A nanobody against a scallop phosphatase

The starting design was a 125-residue nanobody, modelled with its CDR2 and CDR3 loops against a largely helical face of dual specificity protein phosphatase 23-like isoform X2, from Pectinidae. All structures and outcomes here were determined computationally, and none was measured by experiment.

Target: MSSPSLLLFVCLFSTTVGDALKSKMPKNFSWVVDSQVCAMGFPGSPENMLYLLENNVRYLVSLTAERQPSVSDFPEITVLPITVLDFTPPTLEQIDQCLDIIDKALQEGKAAGLHCAHGKGRTGTVLACYFIREFCMEPQRALDQIRMYRPGSVETKEQEEVIFEYANYVKEKHKQDCENK

Starting nanobody: QVQLQESGGGTVQPGGSLKLSCSAAPEITKRVLFMGWFRQAPGQEREFVAGIELLFGGPYYADSVKGRFTISRDNAMNAVYLQMNSVKAEDTAVYYCAAARRVRGPRSPENVNYWGQGTQVTVSS

Residues are numbered sequentially along each chain, without an antibody numbering scheme. The binder's L33, E53, L55, F56 and V103 gathered around target F135. In CDR3, R102 and R104 formed salt bridges with target carboxylates, while binder Y60 and Y61 met the target's C-terminal tail. Each candidate was compared with its parent, the best design up to that point.

The first candidate, F56->L, changed a CDR2 ring that lay against target F131, F135, M137, Q145 and Y149. It scored far below the parent. The complex could not be placed reliably, perhaps because leucine covers less of this mostly hydrophobic patch.

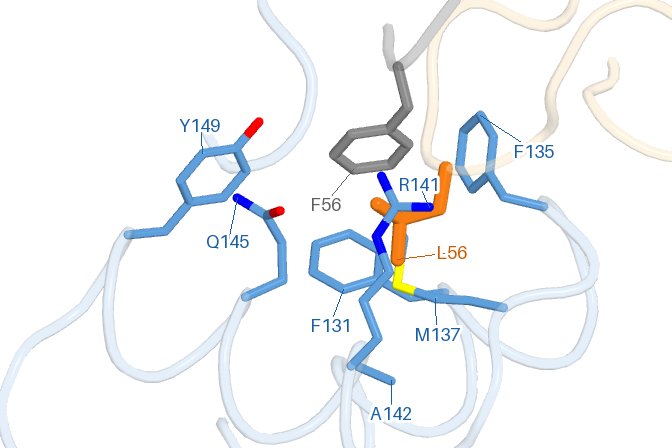
F56->L laid onto the parent's pose near target F131, F135, M137 and Y149, with the old side chain gray, the new one orange and target residues blue. Only one of the repeated predictions is pictured each time, with dashes for its possible hydrogen bonds; the discussion ignores those that don't recur across predictions.

E53->G removed a CDR2 glutamate that rested against target F135. Predicted affinity was higher, and this became the parent. Glycine made no lasting contact, but binder L55 shifted from target F135 to V33, and R104 gained a main-chain hydrogen bond with target E134, although Y61 and R102 each gave up a contact. A long, charged side chain may have been awkward beside the ring.

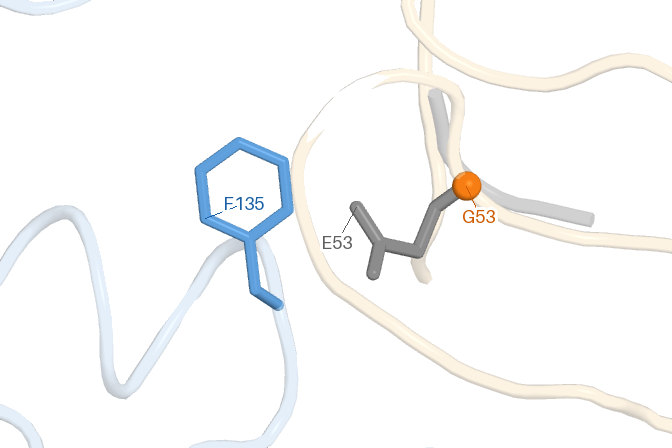
E53->G beside target F135.

Y60->R replaced a CDR2 tyrosine lying on target N180. The modelled interaction became weaker. Arginine only grazed target C136, D177 and N180, and R104 lost its new hydrogen bond. Contacts gained by binder L33 and R101 apparently did not make up for the ring's broad face.

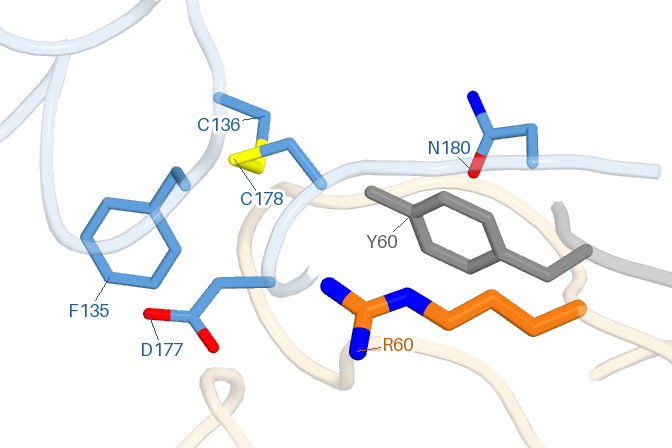
Y60->R with target C136, D177 and N180.

R104->Y altered the CDR3 arginine that lay along target R133 and E134 and formed a salt bridge with D177. The calculation strongly disfavored it. No dependable pose emerged, and the loss of the charge pair was a likely cause.

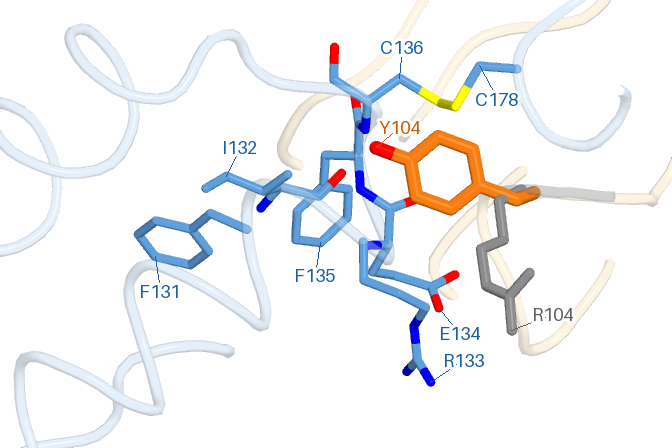
R104->Y laid onto the parent's pose near target R133, E134 and F135.

R102->Y changed the arginine that bridged target D103 and E134, close to the like charge of R133. Predicted affinity was far lower. The binding mode became uncertain, suggesting that the two salt bridges outweighed any repulsion.

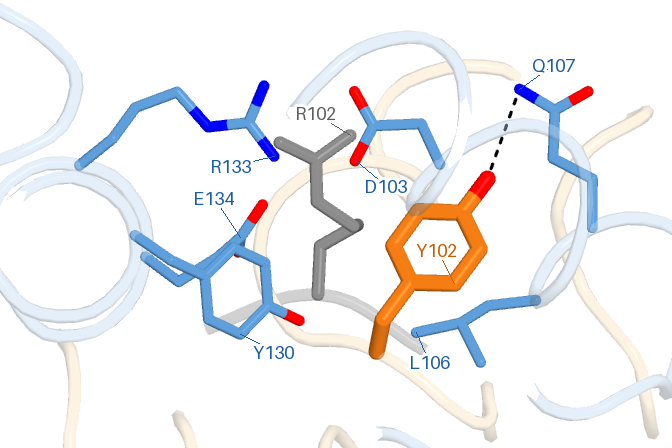
R102->Y near target D103, R133 and E134.

G105->A added a methyl group where the CDR3 backbone hydrogen-bonded to that of target D177. The modelled interaction grew much weaker. Alanine scarcely reached D177, and binder R101 left target Q107. The bond may have required a backbone shape most accessible to glycine.

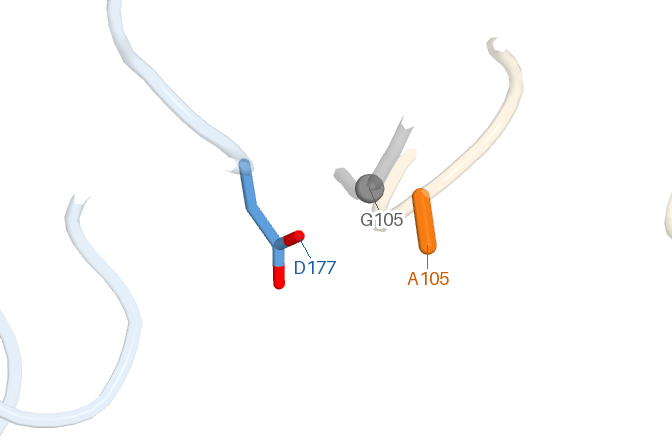
G105->A beside target D177.

R102->G removed the side chain paired with target D103 and E134. This candidate fell far below the parent and had no trustworthy pose. Since both a large and a minimal neutral residue fared badly, charge was probably what the site needed.

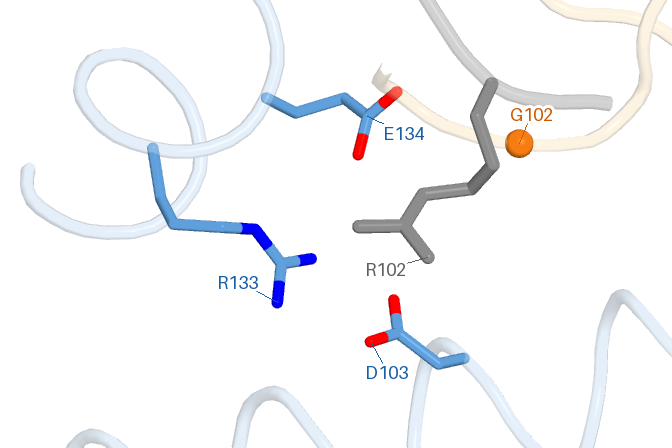
R102->G laid onto the parent's pose near target D103, R133 and E134.

F56->L was tried again, now in the G53 parent, where the ring still met the same patch around target F131 and F135. It was heavily disfavored by the calculation. The pose was again unreliable, so the change at position 53 had not made leucine acceptable.

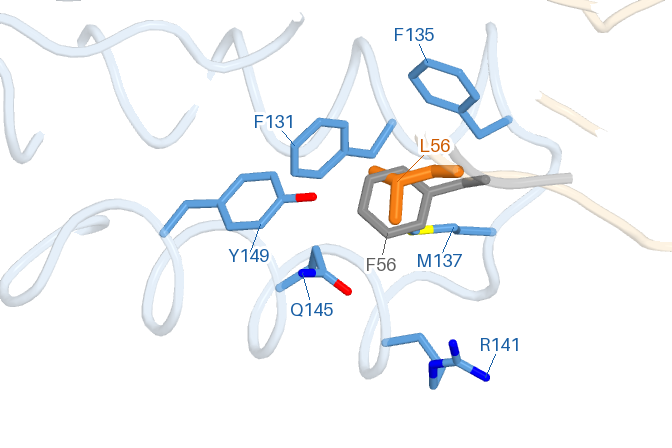
F56->L near target F131, F135, M137 and Y149.

Y60->H put a smaller ring in place of the tyrosine on target N180. Predicted affinity dropped sharply. The model settled on no convincing arrangement, which suggested that aromatic character alone could not replace tyrosine's size and shape.

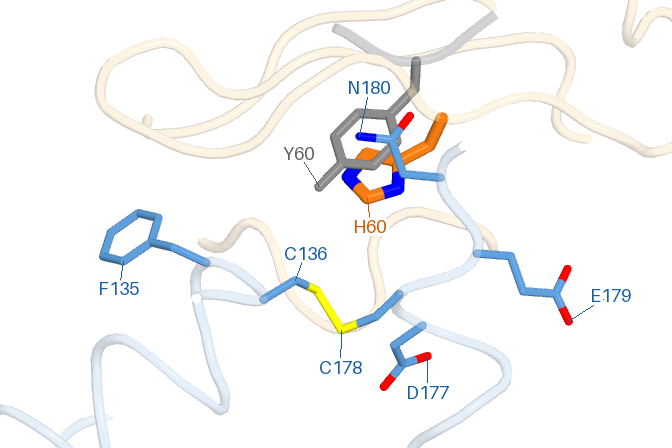
Y60->H near target D177, E179 and N180.

G105->H placed a bulky residue at the backbone link to target D177. It scored below the parent. Histidine touched and hydrogen-bonded to D177, but the bond between the backbones was gone, as were one from R104 to target E134 and R101's contact with target Q107. The new contacts may have partly offset a disturbed loop, which would explain why histidine cost less than alanine.

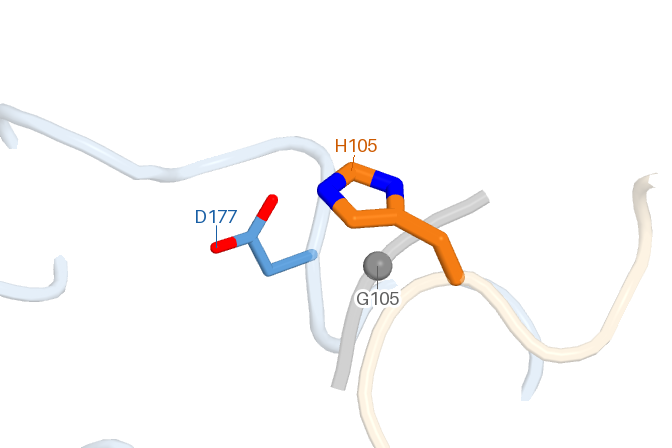
G105->H beside target D177.

F56->N put a small amide in place of the ring on target F131, F135, M137, Q145 and Y149. The modelled interaction was far weaker, and no pose could be assigned with confidence. Asparagine, like leucine, presumably lacked the broad surface this patch favored.

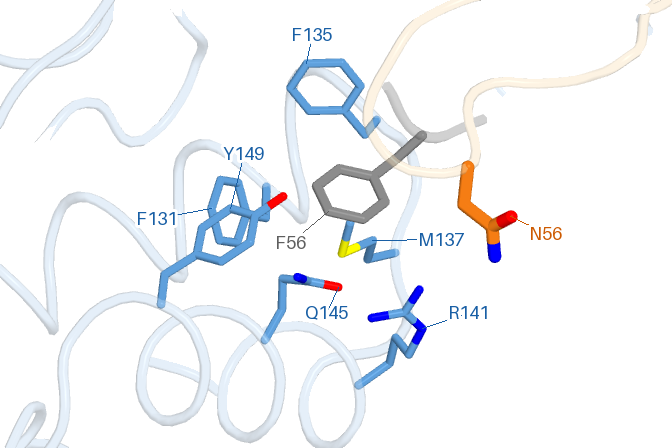
F56->N near target F131, F135, M137 and Y149.

G57->N added a side chain to a CDR2 residue that only brushed target F135. Predicted affinity stayed about the same, and the parent was kept. Asparagine leaned on F135 and hydrogen-bonded to its backbone, while R104 lost a main-chain bond to target E134. Gain and loss may have cancelled.

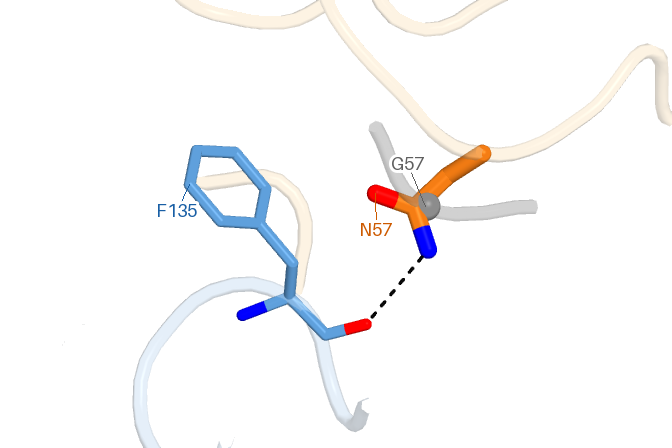
G57->N beside target F135.

L55->Q exchanged a CDR2 leucine resting on target V33 for a polar residue of similar size. The calculation favored it, and it was carried forward. Glutamine kept the V33 contact and added hydrogen bonds to target Y149 and the backbone of target V32 and D34, while binder R31 reached target G109. The amide probably satisfied polar groups that leucine could not.

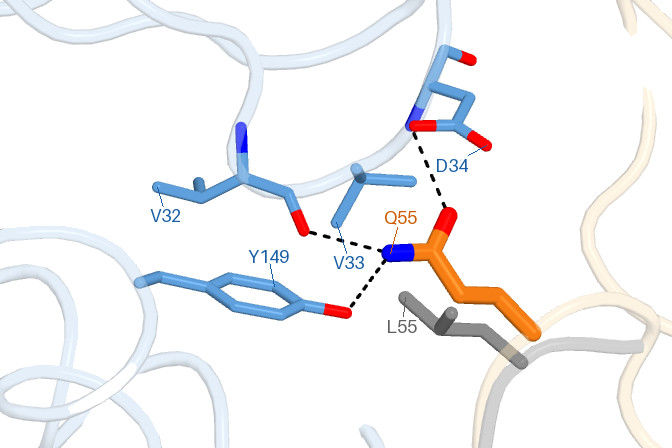
L55->Q with target V32, V33, D34 and Y149.

R107->Y changed a CDR3 arginine at the fringe of target D177. The candidate scored below the parent. Tyrosine held no regular contact, and R104 lost a backbone hydrogen bond to target E134, though binder L33 gained target L106. The arginine may have supported the loop or attracted nearby acidic groups.

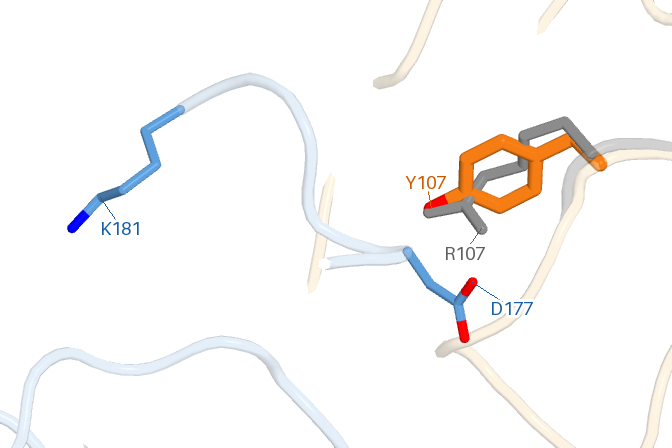
R107->Y near target D177 and K181.

G53->D restored an acid where glycine had no persistent target contact. The modelled interaction became stronger, giving a new parent. Aspartate and binder Q55 both met target F135, Y60 reached target K181, and Y61 regained its main-chain bond with target N180. Charge alone was therefore unlikely to have been glutamate's drawback. The shorter acid may have fitted better, although the two were tested with different residues at position 55.

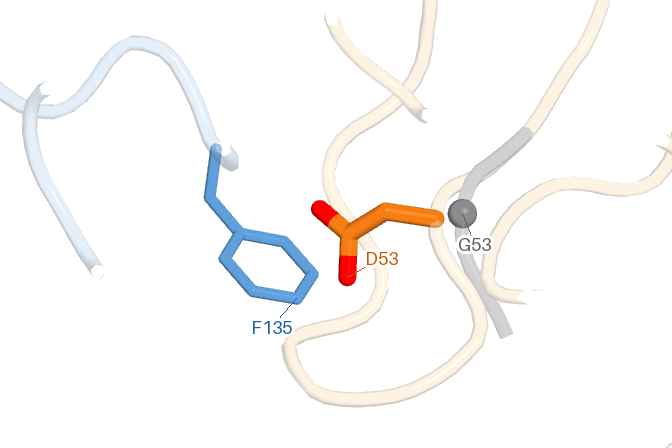
G53->D beside target F135.

K30->L replaced a CDR1 lysine that lightly touched target S35 and Q36. The calculation showed no clear preference, so lysine stayed. Leucine was just as peripheral, which probably left its chemistry little to act on.

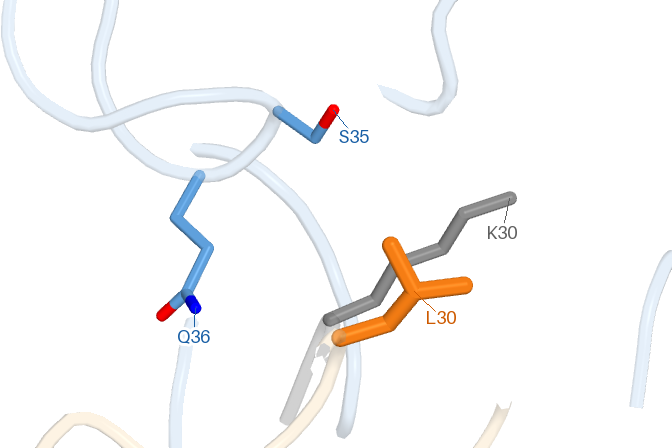
K30->L near target S35 and Q36.

V32->H changed a binder CDR1 residue whose backbone hydrogen-bonded to target Q36. It scored about level with the parent and was not adopted. Histidine kept the bond, as expected of a contact made through the main chain.

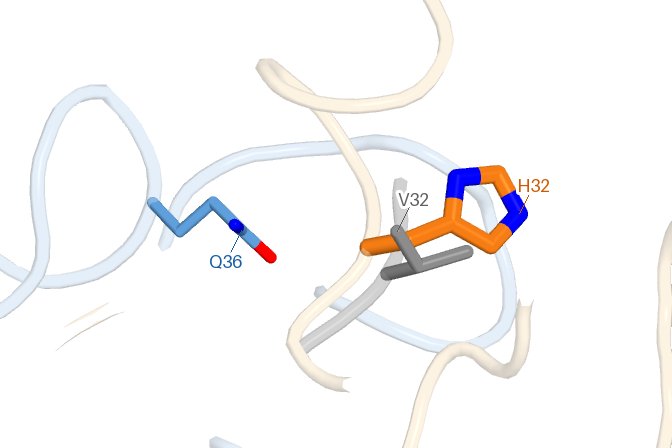
Binder V32->H beside target Q36.

R104->N shortened and neutralized the residue that bridged to target D177, lay along R133 and hydrogen-bonded to E134 through its backbone. Predicted affinity was much lower. Asparagine still touched E134 and kept one bond to it, but the salt bridge disappeared, along with G105's bond to D177 and binder L33's contact with E134. Taken with the tyrosine result, this pointed to a need for both reach and positive charge.

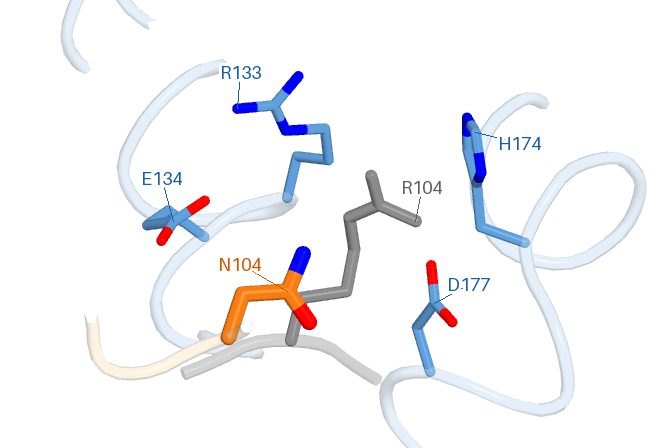
R104->N with target R133, E134 and D177.

The best design was the parent produced by G53->D, which differed from the start by E53->D/L55->Q. It scored far above the starting nanobody, and its interface was predicted with confidence.

Final nanobody: QVQLQESGGGTVQPGGSLKLSCSAAPEITKRVLFMGWFRQAPGQEREFVAGIDLQFGGPYYADSVKGRFTISRDNAMNAVYLQMNSVKAEDTAVYYCAAARRVRGPRSPENVNYWGQGTQVTVSS

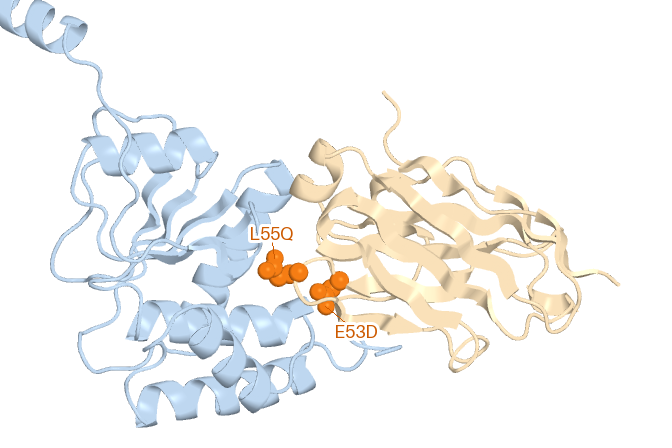
The final complex, with the target pale blue, the binder pale orange and the side chains that differ from the start as orange spheres.

On this target, the predictions favored a binder with phenylalanine at position 56, covering the patch around target F131, F135, M137 and Y149. They favored arginine at 102 for target D103 and E134, and at 104 for target D177, despite the nearby R133. Glycine at 105 preserved the backbone bond to D177, and tyrosine at 60 suited the target's tail. Around this core, the calculation preferred glutamine at 55 for its hydrogen bonds, aspartate at 53 beside target F135, and arginine over tyrosine at 107. Binder positions 30, 32 and 57 tolerated the one mutation tried at each, without benefit. The predictions argued against shrinking the rings at 56 and 60, neutralizing the CDR3 arginines, or adding a side chain at 105, and against new contacts gained at the expense of CDR3's backbone bonds to target E134 and D177.